# Side-chain swaps in a nanobody against YheA

The starting design was a 113-residue nanobody that had no well-defined position on its target, the UPF0342 protein YheA, in the modelled complex. Every structure and binding outcome here was computed, not measured.

Target sequence: MAVNFYDVAYDLENALRGSEEFTRLKNLYDEVNADESAKRMFENFRDVQLRLQQKQMAGEEITQEEVTQAQKTVALVQQHEKISQLMEAEQRMSMLIGELNKIIMKPLEELYGSVEG

Starting design: QVQLVESGGGLVQPGRSLRLSCAASGYTIVLSYLAWYRQAPGKQRELVASINPFGRTEYADSVKGRFTISRDNGKNTVYLQMNSLKPEDTAVYYCNVDFGAYWGQGTQVTVSS

In silico complex, binder last:
């Protein structure tokens, strides 16, 4: 009997949506974005991060002033309880997705050896 | 230009320790999520440990209690202390910045008697 992979995949999606990890991540995300001060602080952190990444990808040198600004941004954001909790929840979710991907990729890993991912 | 250089790999007997280092140049790690991955022959590259910009760590179950990830932003370097090494830890270990944005070339760790 052929397995309907999409039905099984949607079952996995539903389980993820109901998980403690996703529920916590979603709640913290909503709390941060509902607080305009927290939202702006987190967006500023992301903007600094993105700008530095773009400079580095373009081969531009990062100045000491930029490193110092980045350190201050981390220190400021780290003091914000909900943003810190959101980033911890993101990290745990990333770990969970990585473990699920290992399970999904096992048949191909066994057949072909490593699959770059 | 961004460069991540891993070091500290080698051949060791089971039960021994190694400390891996990954020095970044052309890239500041201050705002970065940092991770160590490993890839054994015939296996998919797997996440071993991660550390966020605030120092919060996470570990794969297979290494919990034996491996410790740390960061030294002043030296622009991430470390992996690997204790109680087992043959199944044999792999090429890669450092990684920001969820796959940059990778090192890898350092071989071989655990065998």
């Amino acid at each position: 009997m052929a397995v309907n992979f999409y039905d099984v995949a949607y079952d996995l999606e539903n389980a993820l949506r109901g998980s403690e990890e996703f529920t916590r991540l979603k709640n913290l995300y909503d709390e941060v974005n509902a607080d305009e001060s927290a939202k702006r602080m987190f967006e500023n952190f992301r903007d600094v991060q993105l700008r530095l990444q773009q400079k580095q990808m373009a081969g531009e040198e990062i100045t000491q002033e930029e490193v110092t600004q980045a350190q201050k941004t981390v220190a400021l954001v780290q003091q914000h309880e909900k943003i810190s909790q959101l980033m911890e929840a993101e990290q745990r979710m990333s770990m969970l997705i990585g473990e699920l991907n290992k399970i999904i990729m096992k048949p191909l890993e066994e057949l072909y050896g490593s699959v770059e991912g | 230009q961004v460069q991540l250089v891993e070091s500290g790999g080698g051949l060791v007997q089971p039960g021994r320790s190694l400390r891996l280092s990954c020095a970044a140049s052309g890239y500041t790690i201050v705002l970065s999520y940092l991770a160590w991955y490993r890839q054994a022959p015939g296996k998919q590259r797997e996440l071993v440990a991660s550390i966020n910009p605030f120092g919060r760590t996470e570990y794969a179950d297979s290494v919990k209690g034996r491996f410790t990830i740390s960061r030294d932003n002043g030296k622009n370097t991430v470390y992996l202390q690997m204790n109680s090494l087992k043959p199944e830890d044999t792999a090429v270990y890669y450092c990684n910045v920001d969820f796959g944005a940059y990778w090192g070339q890898g350092t071989q760790v071989t655990v065998s008697s």

Residues are numbered sequentially along each chain, not by an antibody scheme. Each design was compared with the parent sequence, the best one up to that point.

## Y59→R

The first swap replaced the binder's Y59 in CDR2, whose contacts were undefined. It had essentially no effect on predicted binding. R59 found no lasting partner on the target and was not kept.

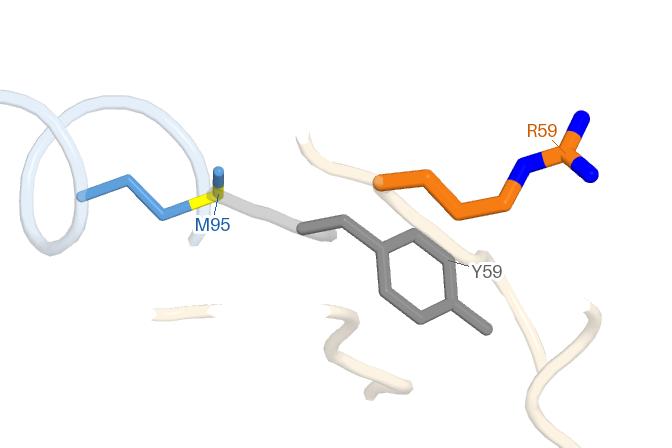
Y59→R near target M95, with the old side chain gray, the new one orange and target residues blue. In every panel, a dashed line is a polar contact in that particular model; some don't hold up in repeat predictions, and the text doesn't count them.

## Y27→F

Binder Y27 in CDR1 likewise had no assignable contacts. The Y27→F variant's predicted grip was about as tight as before. F27 rested against target Q56, but removing the hydroxyl brought no evident benefit, so tyrosine stayed.

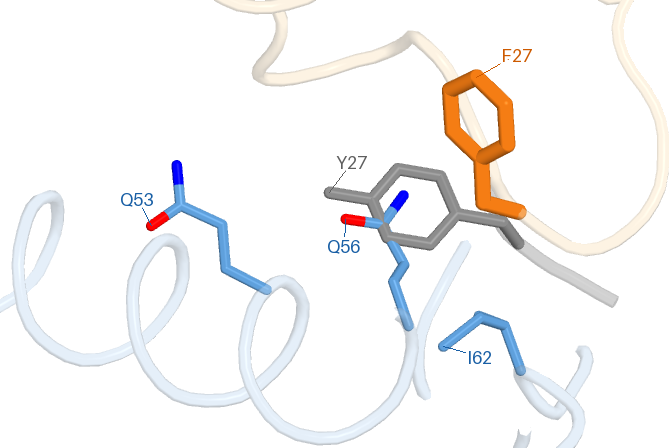
Y27→F with target Q53, Q56 and I62.

## R56→Y

Binder R56 in CDR2 had no settled contacts either. With R56→Y, the models showed far tighter binding. Y56 packed against target E88 and Q91. A neutral ring probably suited these side chains better than a flexible cation, particularly with target R92 nearby. This design became the parent sequence.

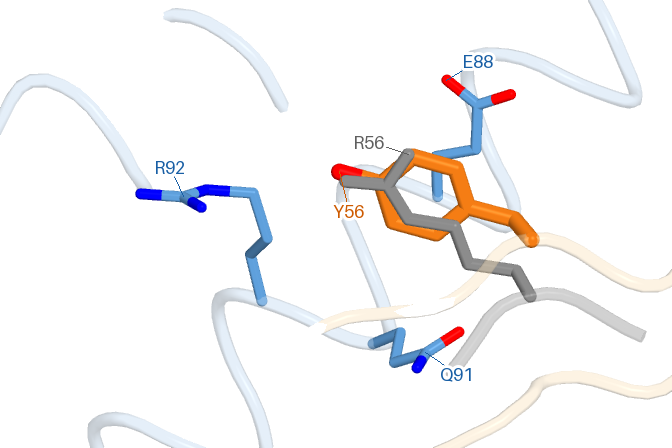
R56→Y with target E88, Q91 and R92.

## Y33→K

Binder Y33 in CDR1 lay against target M87 and Q91. Edited by Y33→K, the binder was predicted to bind far less strongly. It no longer settled in a defined position, perhaps because this site tolerated a positive charge poorly. The swap was dropped.

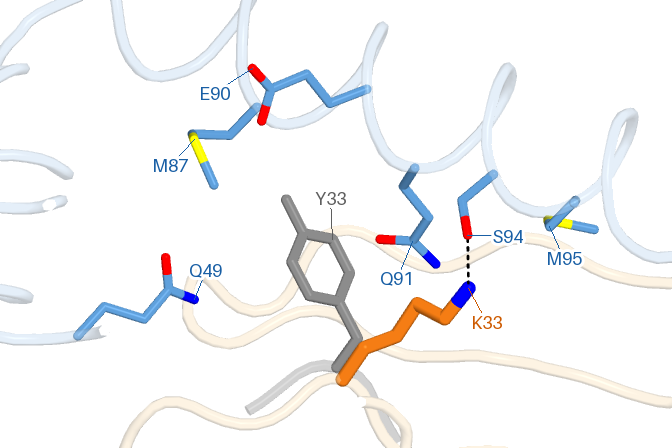
Y33→K with target Q49, M87, E90, Q91, S94 and M95.

## Y56→K

This swap removed the binder ring lying on target E88 and Q91. It greatly weakened predicted binding. K56 only grazed Q91, and binder N52 lost its backbone hydrogen bond to that residue. A charge complementary to E88 was apparently no substitute for packing, and Y56 stayed.

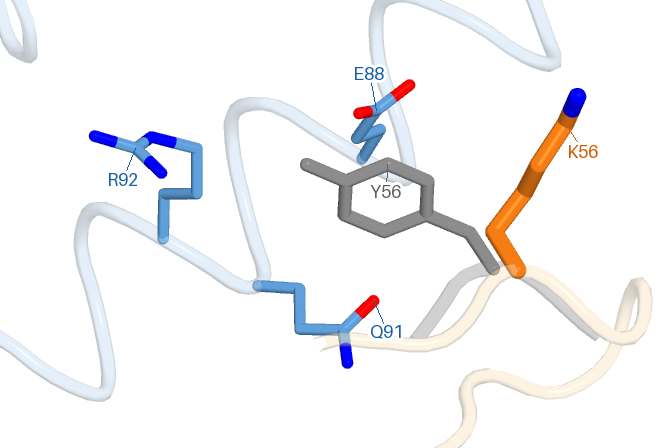
Y56→K with target E88, Q91 and R92.

## Y33→W

Tryptophan replaced the binder tyrosine touching target M87 and Q91. The variant's predicted grip was looser than before. W33 kept the Q91 contact but lost M87, suggesting that the larger ring fitted less well. It was not retained.

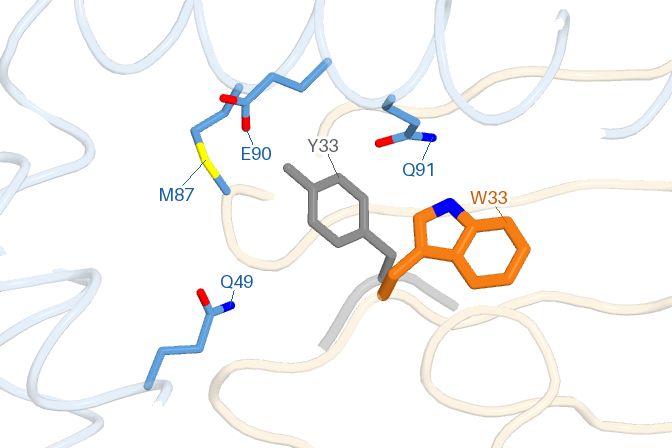
Y33→W with target Q49, M87, E90 and Q91.

## N52→D + F99→Y

Binder N52 in CDR2 hydrogen-bonded to target Q91 through both backbone and side chain, while F99 in CDR3 packed on target S94. With both swaps, the models showed far looser binding. No reliable placement remained, and the pair was discarded. Aspartate lacks asparagine's side-chain hydrogen-bond donor, a possible cause, but neither swap was tested alone.

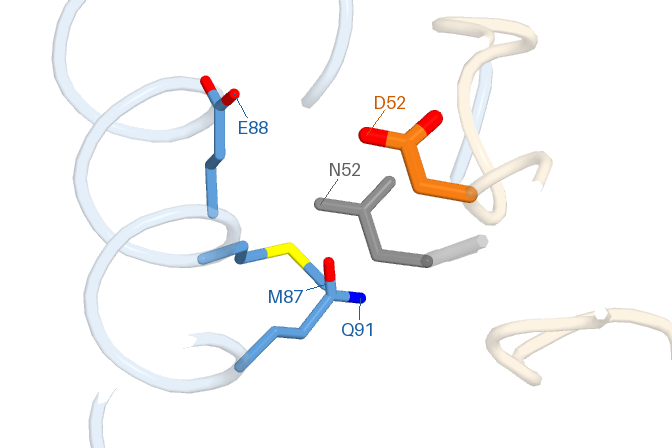
N52→D with target M87, E88 and Q91.

## L31→I + Y56→R

Binder L31 in CDR1 nestled among target F45, V48, Q49 and A70, with a backbone hydrogen bond to Q49. Y56 covered target E88 and Q91. The edited binder was predicted to bind far less strongly. Its position became uncertain again, and the parent sequence stood. Restoring arginine could have been enough to explain this, leaving isoleucine's effect unknown.

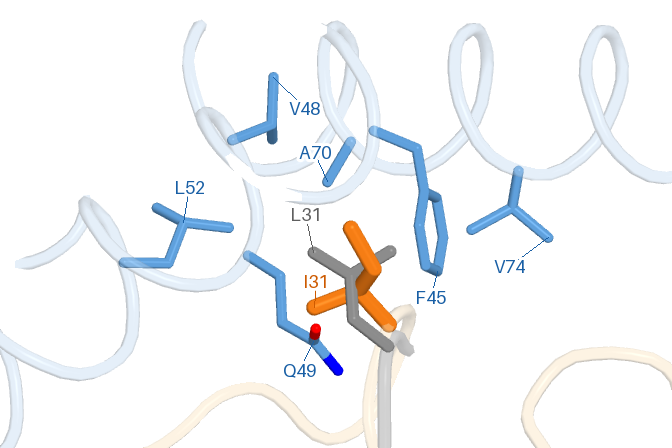
L31→I with target F45, V48, Q49, L52, A70 and V74.

## S50→G + Y56→T

Binder S50 in CDR2 hydrogen-bonded to target Q91, beside Y56's contacts with E88 and Q91. The two swaps sharply weakened predicted binding and were dropped. G50 hardly reached Q91, and T56 only brushed E88. The binder also lost Y33's packing on M87 and N52's backbone bond to Q91. A new salt bridge from binder R45 to target E116, and F99 packing on target M95, evidently did not compensate.

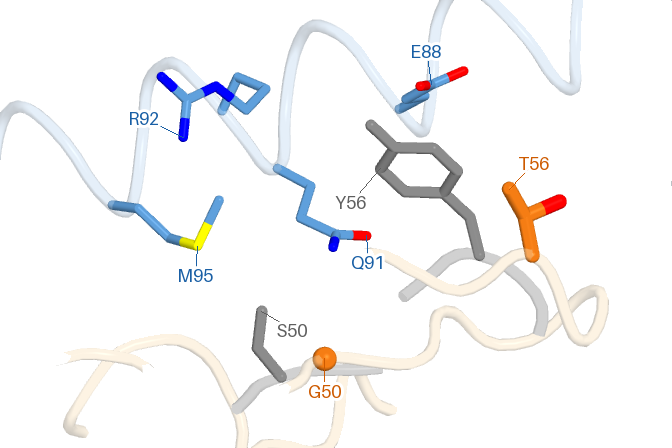
S50→G + Y56→T with target E88, Q91, R92 and M95.

## Y56→T

Here threonine alone replaced the binder ring on target E88 and Q91. The predicted grip was looser than the parent sequence's, so Y56 stayed. T56 packed on E88 and made a backbone hydrogen bond to Q91, but N52 lost its own. Binder Q39 gained a hydrogen bond to target S114, while binder E58 came close to the like-charged E88. The loss was milder than with S50→G included, suggesting that the serine contributed.

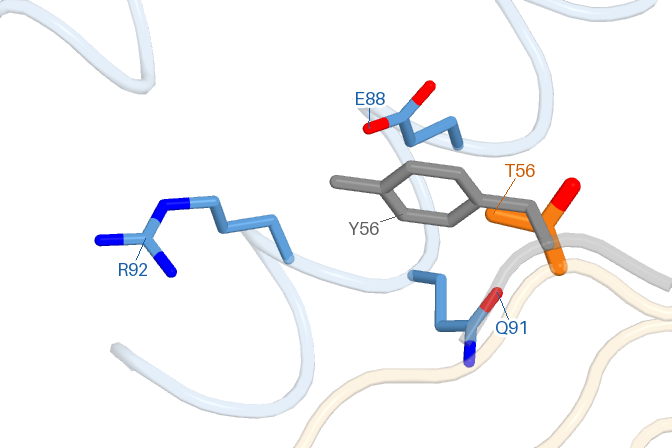
Y56→T with target E88, Q91 and R92.

## I51→P + Y56→H

Binder I51 in CDR2 only skimmed target Q91, whereas Y56 packed on both E88 and Q91. With these swaps, the models showed much looser binding. P51 still skimmed Q91, and H56 held only E88. Binder F99 gained packing on Q91, but N52's backbone bond to it vanished, as did P53's contact with target M87 and F54's with target S84. Proline may have distorted the loop, though the two effects could not be separated. Neither swap was kept.

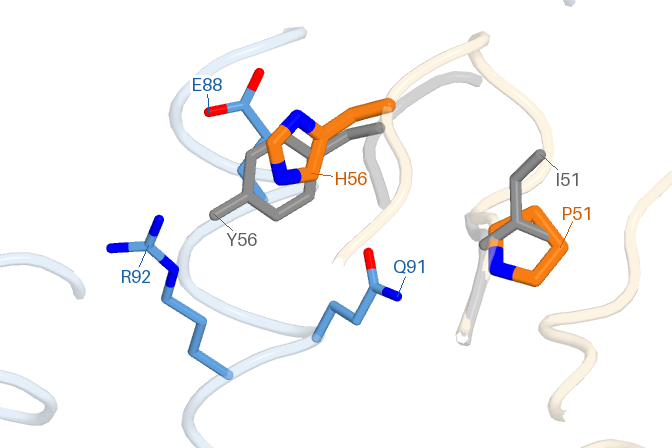
I51→P + Y56→H with target E88, Q91 and R92.

## Y33→N + Y56→R

These swaps removed both binder tyrosines flanking target Q91, one also touching M87 and the other E88. The binder was predicted to bind far less strongly. It lacked a defined position, as had the other designs carrying R56, so little could be learned about asparagine. The parent sequence stood.

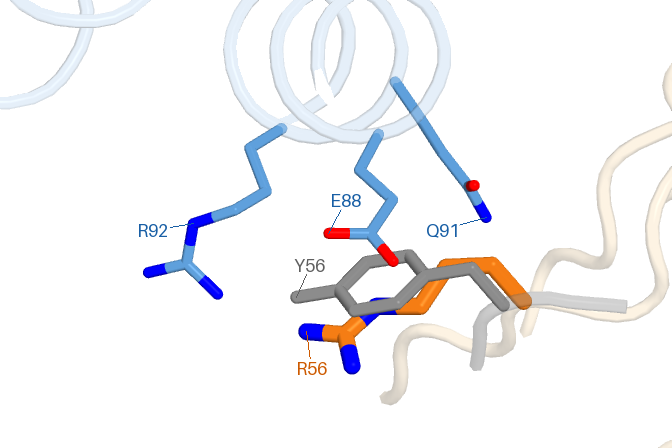
Y56→R with target E88, Q91 and R92.

## F54→L

Binder F54 in CDR2 touched target F45, V74, V77, Q78, S84 and M87, with a backbone hydrogen bond to Q78. F54→L improved predicted binding. Leucine kept all of these except F45, while binder Y33 lost contact with M87. The contacts alone did not explain the gain, although a smaller hydrophobic side chain may have fitted more comfortably. This became the parent sequence.

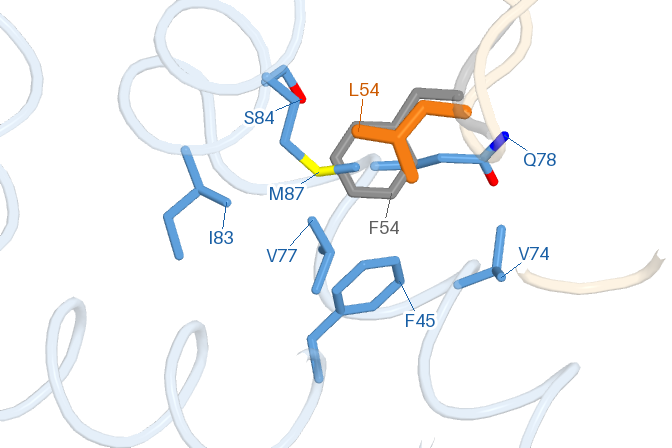
F54→L with target F45, V74, V77, Q78, I83, S84 and M87.

## Y33→E

Binder Y33 now packed only on target Q91. The Y33→E variant's predicted grip was roughly unchanged. E33 made little contact with Q91, and binder Y56 and F99 lost their packing on target Q91 and S94, respectively. Possibly offsetting this, binder S50 and Y56 gained backbone hydrogen bonds to Q91, and Y56 reached target S84. The ring thus seemed dispensable in this background, but the swap was not carried forward.

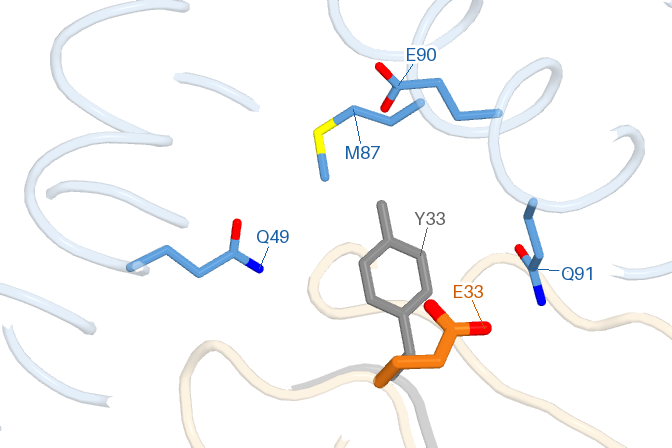
Y33→E with target Q49, M87, E90 and Q91.

## Y33→F + L54→A

Binder Y33 touched target Q91, while L54 packed among V74, V77, Q78, S84 and M87 and bonded to Q78 through its backbone. With both swaps, the models showed looser binding. F33 still touched Q91, but A54 reached only M87. Binder L31 gained target V74, and P53 took up a backbone bond to Q78. An underfilled pocket was a plausible, though not isolated, cause. The pair was dropped.

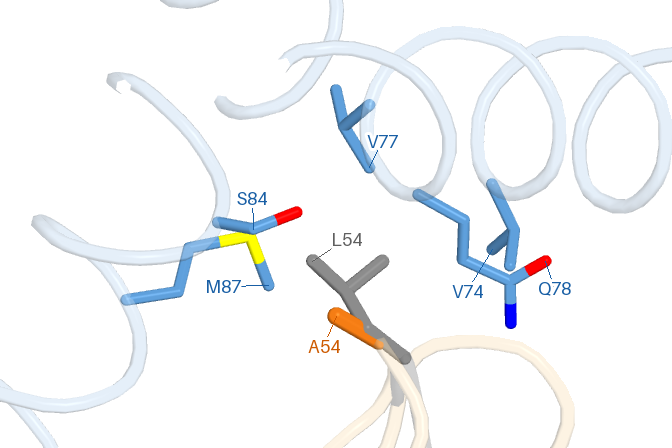
L54→A with target V74, V77, Q78, S84 and M87.

## E58→I + F99→D

Binder E58 in CDR2 packed on target R92 and M95 and formed a salt bridge with R92. F99 lay against target S94. The edited binder was predicted to bind more strongly. I58 packed on Q91, R92 and M95, while D99 scarcely touched S94. Binder Y56 exchanged its Q91 packing for a hydrogen bond to R92. Nonpolar contact may have outweighed the lost salt bridge, but neither swap could be credited alone. Both entered the parent sequence.

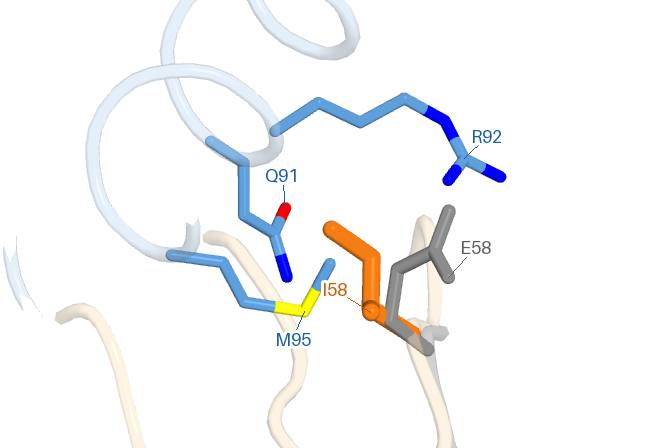
E58→I with target Q91, R92 and M95.

## L54→Q + Y56→S

Binder L54 occupied the pocket between target V74, V77, Q78, S84 and M87, while Y56 packed on E88 and hydrogen-bonded to R92. The swaps weakened predicted binding and were not kept. Q54 retained Q78, S84 and M87 and added a hydrogen bond to S84, but lost both valines. S56 still touched E88 and gained a backbone bond to Q91, but lost R92. The new polar bonds apparently did not repay these losses.

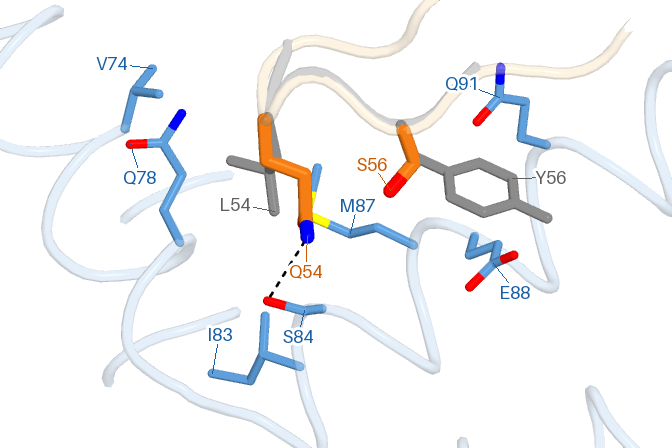
L54→Q + Y56→S with target V74, Q78, I83, S84, M87, E88 and Q91.

## The final design and the target's preferences

The best design carried F54→L + R56→Y + E58→I + F99→D. It had a confidently modelled interface and far better predicted binding than the start.

Final design: QVQLVESGGGLVQPGRSLRLSCAASGYTIVLSYLAWYRQAPGKQRELVASINPLGYTIYADSVKGRFTISRDNGKNTVYLQMNSLKPEDTAVYYCNVDDGAYWGQGTQVTVSS

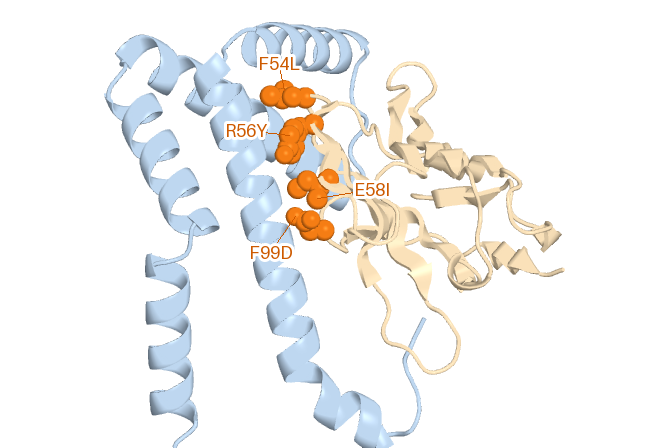
The final complex, with the target pale blue, the binder pale orange and side chains that differ from the start as orange spheres.

The predictions favor a binder whose CDR2 covers the target's helical surface from V74 to M95. Binder position 56 did best with tyrosine, against target E88 and R92. Position 54 favored a medium-sized hydrophobic residue, leucine over phenylalanine, beside target V74, V77 and M87. Isoleucine at 58, against Q91, R92 and M95, was favored together with aspartate at 99. Small polar side chains at 50 and 52 supplied hydrogen bonds to target Q91.

In CDR1, binder L31 filled a largely nonpolar patch formed by target F45, V48, L52 and A70. Framework Q39 and Q44 added contacts toward the target's C-terminus. None of these three was swapped alone.

The predictions argue against arginine, lysine or threonine at binder position 56, and against lysine or tryptophan at 33. More tentatively, since the evidence came from paired swaps, they also disfavor alanine or glutamine at 54, glycine at 50, proline at 51 and aspartate at 52.